# Minibinder variants against a Desulfovibrionaceae bacteriophage protein

An arginine, offering both a charged tip and a long aliphatic stem, stood beside an exposed strand edge on the target, a bacteriophage protein from Desulfovibrionaceae. The structures and binding effects described here may be plausible, but all were computed and none measured.

Target sequence: MANLLYPAFKRSLGNGFFNLSADPLKCALLKSTYLPDAAHAVFADVAGHEASGDGYTPGGQALSGVTWTVSGTACALDAADPVWTEATVTARYAVVYAAKTAGSLADPLVCLLDFGADRGVTGGIFTAVFDAAGILGLE

Starting binder, 75 residues: MELESVNELRKKYKNLGYEVIEILGQLIIVRFTKTGINVHYEYDVIYYEKGTKKPLVKRETFDYFVPLKGKSIFQ

In silico complex, binder last:
């Protein structure tokens, strides 16, 4: 089980291409056929591994309640937990990306969150709950 | 390609002498934490008891923790 903060995202932060508190962030689900690759930079790099099924929309869900705030000595990205209802879907990863062009990158990846194994429902409810401290942080 | 949790339920019911007809995934919650993930499953298992043809339904609930092998993406 291994999460990934994409290096291209870190580079784009340093180059000023993100405004995380206002950028249109999305959370998509990926199948276990995806091999995490730190060289990936955009949603198109991973889209061939996107999960599918009833109740799941290609491209994932828009994240709501997105914040990029200082807490103590860290700055954290957070959002409301995505929920898929009446869903028939199987996934191993959640991937967070921005639905925008950041510099030369269309739909740039942010991070990959590993469910540890394939997880799924059949006409049911799939919830991915972000950590209380947020999706990711700079410390 | 069946989920590992579905395979565990099939094994459980087979060991009890039951015949599984269908397993329906009703709910999953994957909760990310700094040390790993907490997973909550709810399934409906439709089965025959040993030596009967009367179908029964049982709700199966599982909770477990999968530790993170690497560092959290809080850096």
């Amino acid at each position: 089980m291994a999460n990934l903060l994409y290096p291209a995202f870190k580079r784009s932060l340093g180059n000023g291409f993100f405004n995380l508190s206002a950028d249109p962030l999305k959370c998509a689900l990926l199948k276990s056929t995806y091999l995490p690759d730190a060289a990936h930079a955009v949603f198109a790099d991973v889209a061939g591994h996107e999960a599918s099924g009833d109740g799941y929309t290609p491209g994932g869900q828009a994240l709501s309640g997105v914040t990029w705030t200082v807490s103590g000595t860290a700055c954290a990205l957070d959002a409301a937990d995505p929920v898929w209802t009446e869903a028939t879907v199987t996934a191993r990863y959640a991937v967070v990306y921005a639905a925008k062009t950041a510099g030369s990158l269309a739909d740039p990846l942010v991070c990959l969150l590993d469910f540890g194994a394939d997880r799924g429902v059949t006409g049911g409810i799939f919830t991915a709950v972000f950590d209380a401290a947020g999706i990711l942080g700079l410390e | 390609m069946e989920l590992e949790s579905v395979n565990e339920l099939r094994k459980k019911y087979k060991n009890l002498g039951y015949e599984v007809i269908e397993i329906l995934g009703q709910l999953i919650i994957v909760r990310f934490t700094k040390t790993g993930i907490n997973v909550h499953y709810e399934y409906d298992v439709i089965y025959y008891e040993k030596g009967t043809k009367k179908p029964l339904v049982k709700r199966e609930t599982f909770d477990y923790f999968v530790p993170l092998k690497g560092k959290s993406i809080f850096q």

The binder's first strand paired with the target backbone from T122 to D131. Its other strands reached target F115 and R119, and its C-terminal loop covered a hydrophobic patch around target L5 and L136. Each candidate was made from and compared with the parent, the best design up to that point. Mutations were carried forward only where stated.

1. F74->L, in the C-terminal loop, left predicted affinity about the same. The phenylalanine had lain along target A133 to G137, whereas leucine touched target L5. Binder K69 and I73 also lost contacts, so this loop appeared to tolerate some rearrangement around a smaller hydrophobic residue.

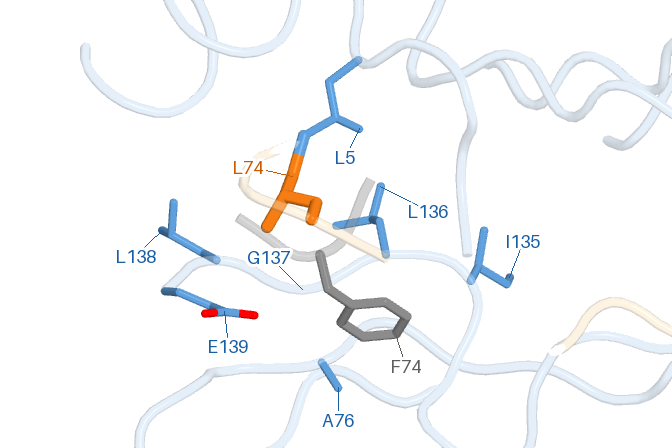
F74->L, with the old side chain gray, the new one orange, and target residues including L5 and I135 to E139 blue. In every panel, a dashed line is a polar contact in that particular model; the discussion ignores those that don't recur across predictions.

2. I28->S, in the first strand, was predicted to be harmless. Serine gave up contact with target R119 and V121 but still met F126 and kept the backbone hydrogen bonds to I125 and T127. Isoleucine's extra bulk had apparently added little.

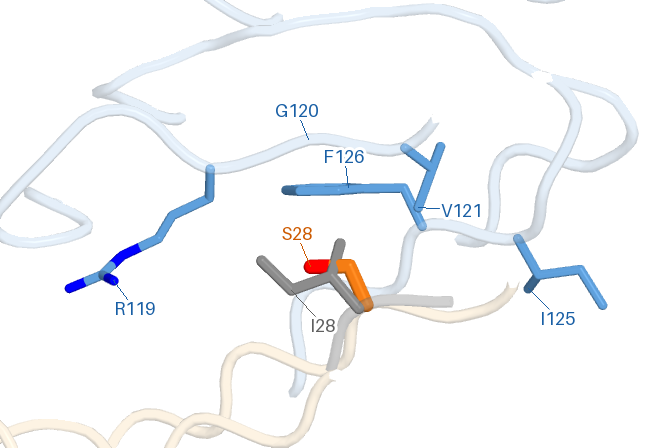
I28->S beside target R119, V121 and F126.

3. With I28->M, computed binding went up sharply, and this candidate became the parent. Methionine kept the strand pairing and lay against target R119 and F126, leaving V121, while binder G25 gained a hydrogen bond to target T122. A flexible, unbranched chain may have fitted better here, though the contacts hardly explained so large a gain.

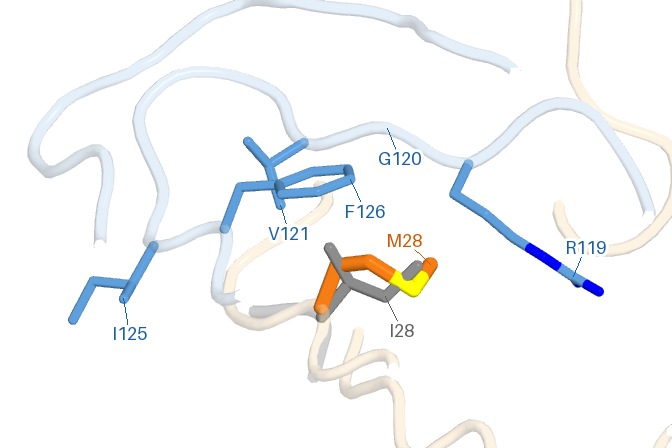
I28->M beside target R119, V121 and F126.

4. Q26->M, also in the first strand, ranked level with the parent. Both residues bonded to target I125 through the backbone alone, which probably made the side chain unimportant. Binder I73 lost its contact with target L136.

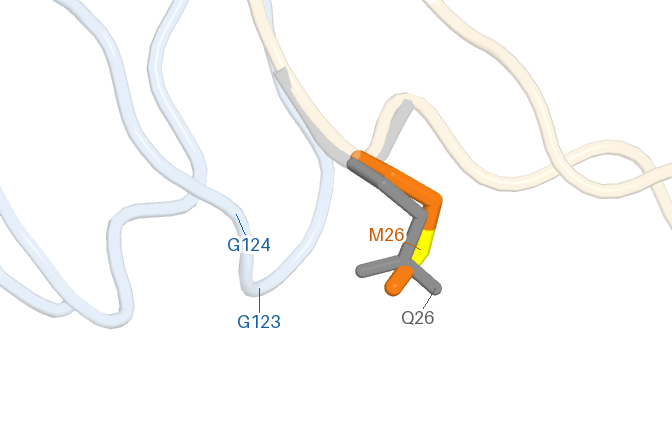
Q26->M near target G123 and G124.

5. I73->L, in the C-terminal loop, came out ahead in the prediction and was kept. Leucine retained the contacts with target N3, L4, L5, C111 and L136, reached L113, and formed a backbone hydrogen bond with G137. Binder K34 exchanged a hydrogen bond to target D131 for a salt bridge with E139. Moving the side chain's branch away from the backbone may have let the loop settle further into the patch.

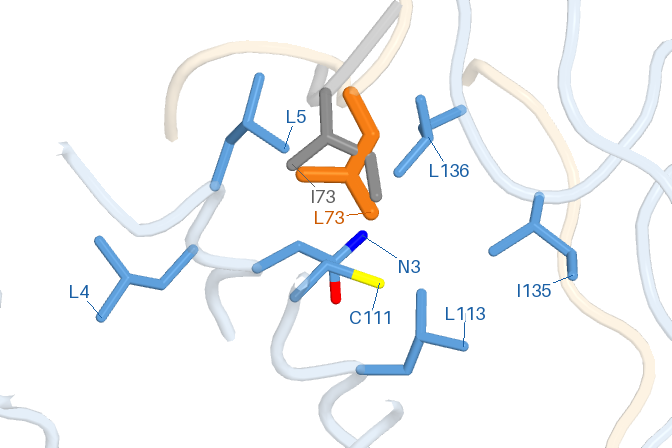
I73->L among target L4, L5, C111, L113 and L136.

6. R31->T and L73->I together lowered predicted affinity. In the first strand, threonine touched target V129 as arginine had. In the loop, isoleucine lost target L113 and the bond to G137. Given candidate 5, the reversal at position 73 was the likelier cause, although threonine's effect was not isolated.

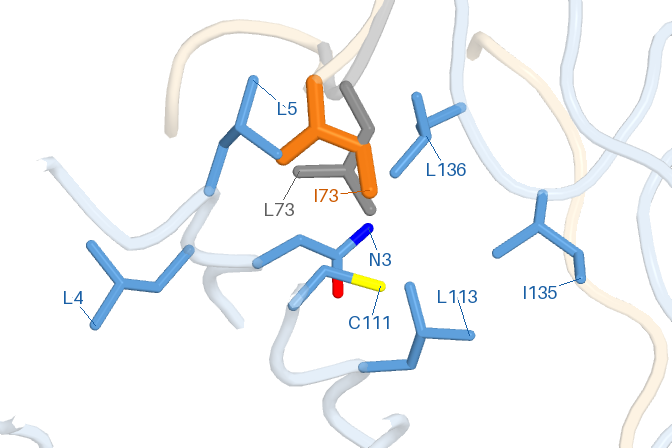
L73->I among target L4, L5, C111, L113 and L136.

7. The third-strand pair Y64->W and P67->V ranked lower. Tyrosine had leaned on target R119 and hydrogen-bonded to it, and proline had only grazed target M1. Neither replacement held a lasting contact. Losing the tyrosine's interactions or the proline's rigidity could have been responsible.

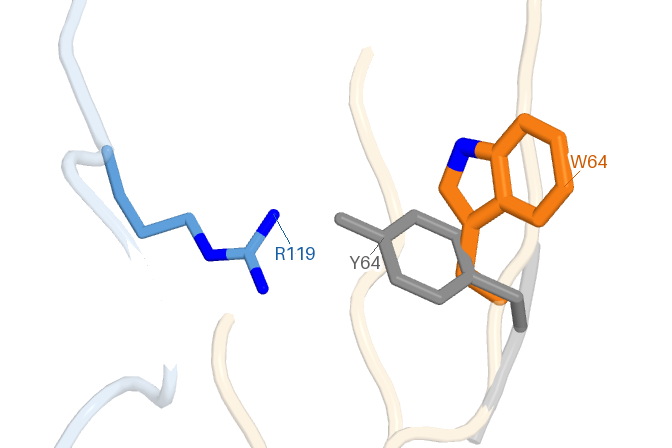
Y64->W beside target R119.

8. Predicted affinity increased with E2->N, near the N-terminus, and Y41->E, in the second strand, and both were carried forward. Neither original residue had engaged the target steadily. E41 formed a salt bridge with target R119, while N2 brushed target A117 to R119 and binder M1 gained a backbone hydrogen bond with target G120. Pairing the arginine's charge and removing an acid near target D118 were both plausible causes, and neither was tested alone.

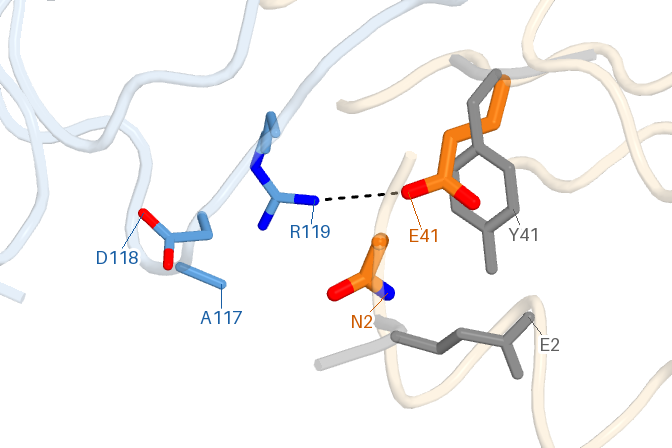
E2->N and Y41->E near target A117, D118 and R119, with the old binder laid onto the new pose.

9. M1->L, at the binder's N-terminus, made no appreciable difference to computed binding. Leucine kept the hydrogen bond to target G120, a backbone interaction that either residue could supply.

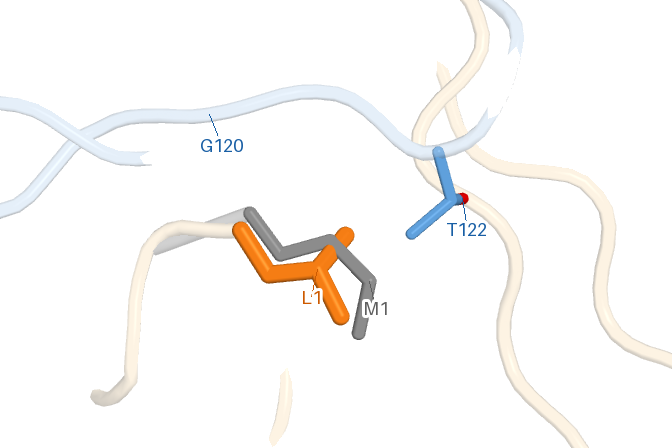
Binder M1->L near target G120 and T122.

10. I37->M, in the second strand, was predicted to be very harmful. Isoleucine had nestled against target M1 and F115. The variant could not be placed reliably on the target, so its contacts were unknown. A compact, beta-branched residue may have been needed to support the strand and fit this spot.

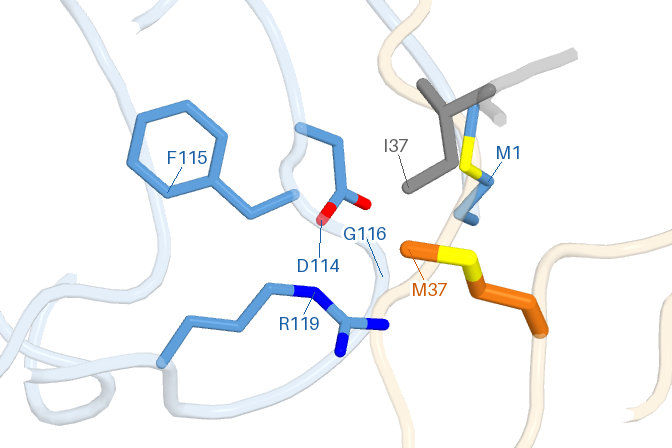
I37->M near target M1, F115 and R119, with the variant laid onto the parent's pose.

11. V30->I, in the first strand, came out even with the parent in the prediction. The larger residue kept target F115 and the backbone bonds to T127 and V129, and also reached R119 and F126. There seemed to be room for another carbon, but no reward for it.

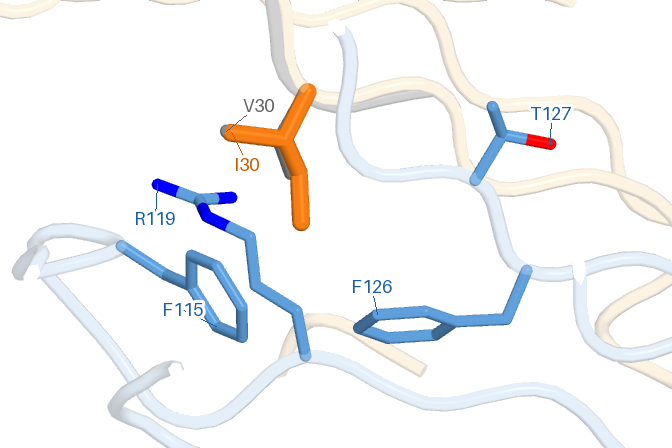
V30->I among target F115, R119, F126 and T127.

12. Computed binding held steady with Y64->D. Aspartate lost the tyrosine's hydrogen bond and packing with target R119, while binder M1 gained contacts with target T90 and T122, and binder N2 with target D118. These may have compensated, or the tyrosine may have been dispensable with binder E41 already engaging the arginine.

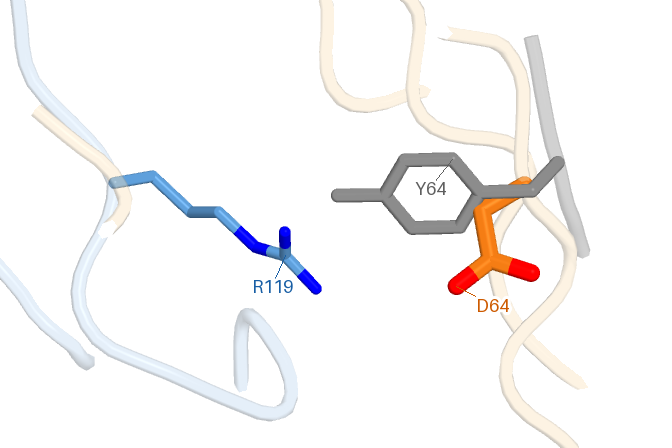
Y64->D beside target R119.

13. R31->E left the ranking essentially unchanged. Glutamate rested against target V129, as arginine and threonine had, suggesting that this contact did not depend on charge.

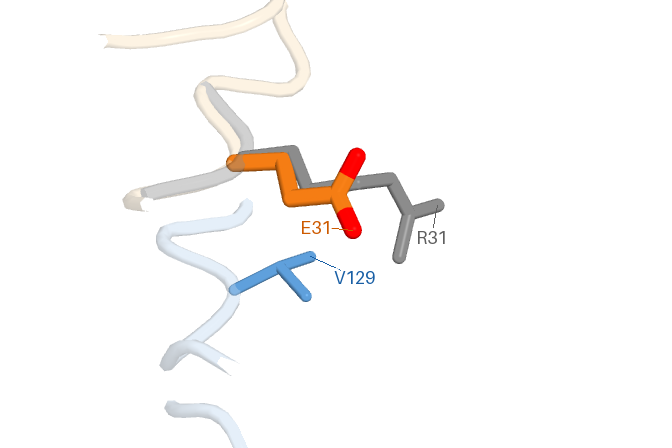
R31->E beside target V129.

14. F74->H came out behind in the prediction. Phenylalanine had covered target A133 to G137 and E139, but histidine found no stable contact, and the salt bridge from binder K34 to target E139 disappeared. Since leucine had been tolerated earlier, histidine's polarity was a likelier problem than its smaller size.

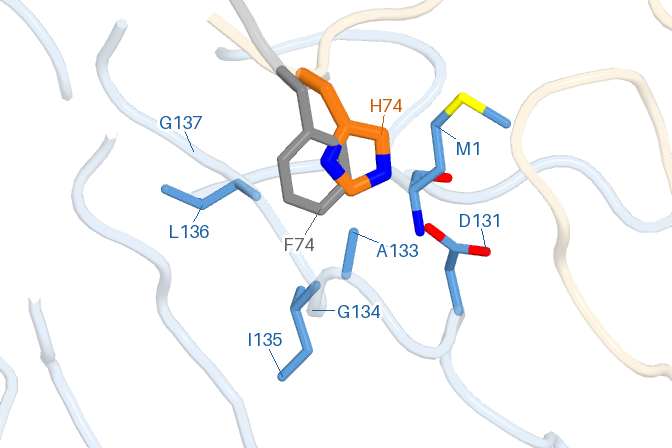
F74->H near target M1, D131 and A133 to G137.

15. With L24->S, in the first strand, computed binding went down steeply. Leucine had only skimmed target T122, and serine made no persistent contact. The binder nevertheless shifted, losing a hydrogen bond from its G25 to target T122 and the packing of its Y64 against target R119. Leucine's direct contact was too slight to explain this, so it may have supported the binder's own fold.

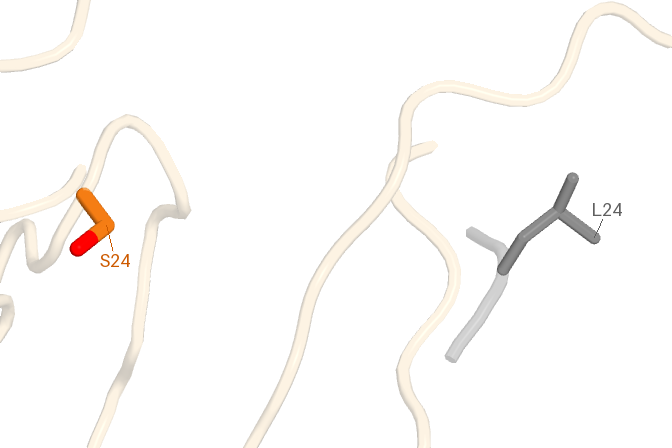
L24->S, with the old binder laid onto the new pose and no target residue near enough to draw.

16. M28->I combined with F74->L ranked far lower. Isoleucine kept the strand pairing but traded target F126 for G120 and V121. Leucine touched target D131, G134 and L136, covering less of the target's C-terminal stretch, and binder G25, K34 and Q75 lost polar contacts. Candidates 1 and 3 pointed to position 28 as the main cause, but leucine at 74 could have mattered more in this parent.

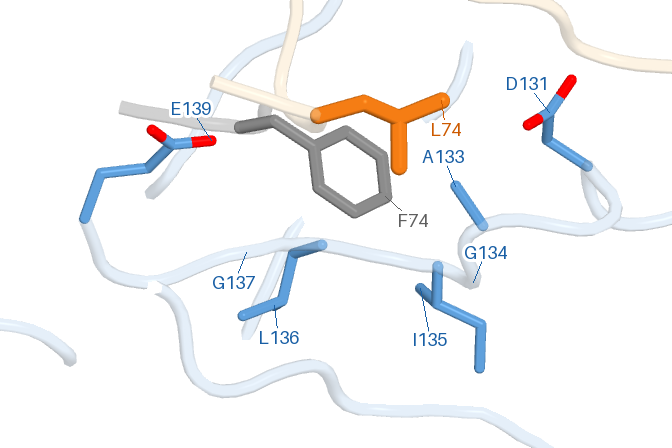
F74->L near target D131, A133 to G137 and E139.

The best design was candidate 8, which carried E2->N, I28->M, Y41->E and I73->L. It ranked far higher than the start, and its interface was predicted with confidence.

Final sequence: MNLESVNELRKKYKNLGYEVIEILGQLMIVRFTKTGINVHEEYDVIYYEKGTKKPLVKRETFDYFVPLKGKSLFQ

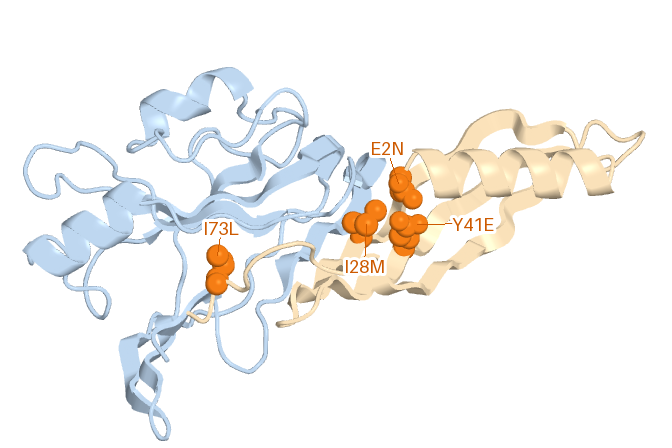
The final complex, with the target pale blue, the binder pale orange, and side chains that differ from the start as orange spheres.

The predictions favored a binder whose residues 25 to 32 paired with the target's exposed strand, with methionine at 28 against target R119 and F126. Binder V30, F32 and I37 supplied hydrophobic cover for target F115. The C-terminal loop did best with leucine at 73 and a hydrophobic residue at 74, most safely phenylalanine. Glutamate at 41, facing target R119, was favored together with asparagine at 2.

Binder positions 1, 26, 30, 31 and 64 each accepted a single mutation with little predicted effect. The predictions argued against methionine at 37, serine at 24, histidine at 74, a return to isoleucine at 28 or 73, and tryptophan at 64 combined with valine at 67.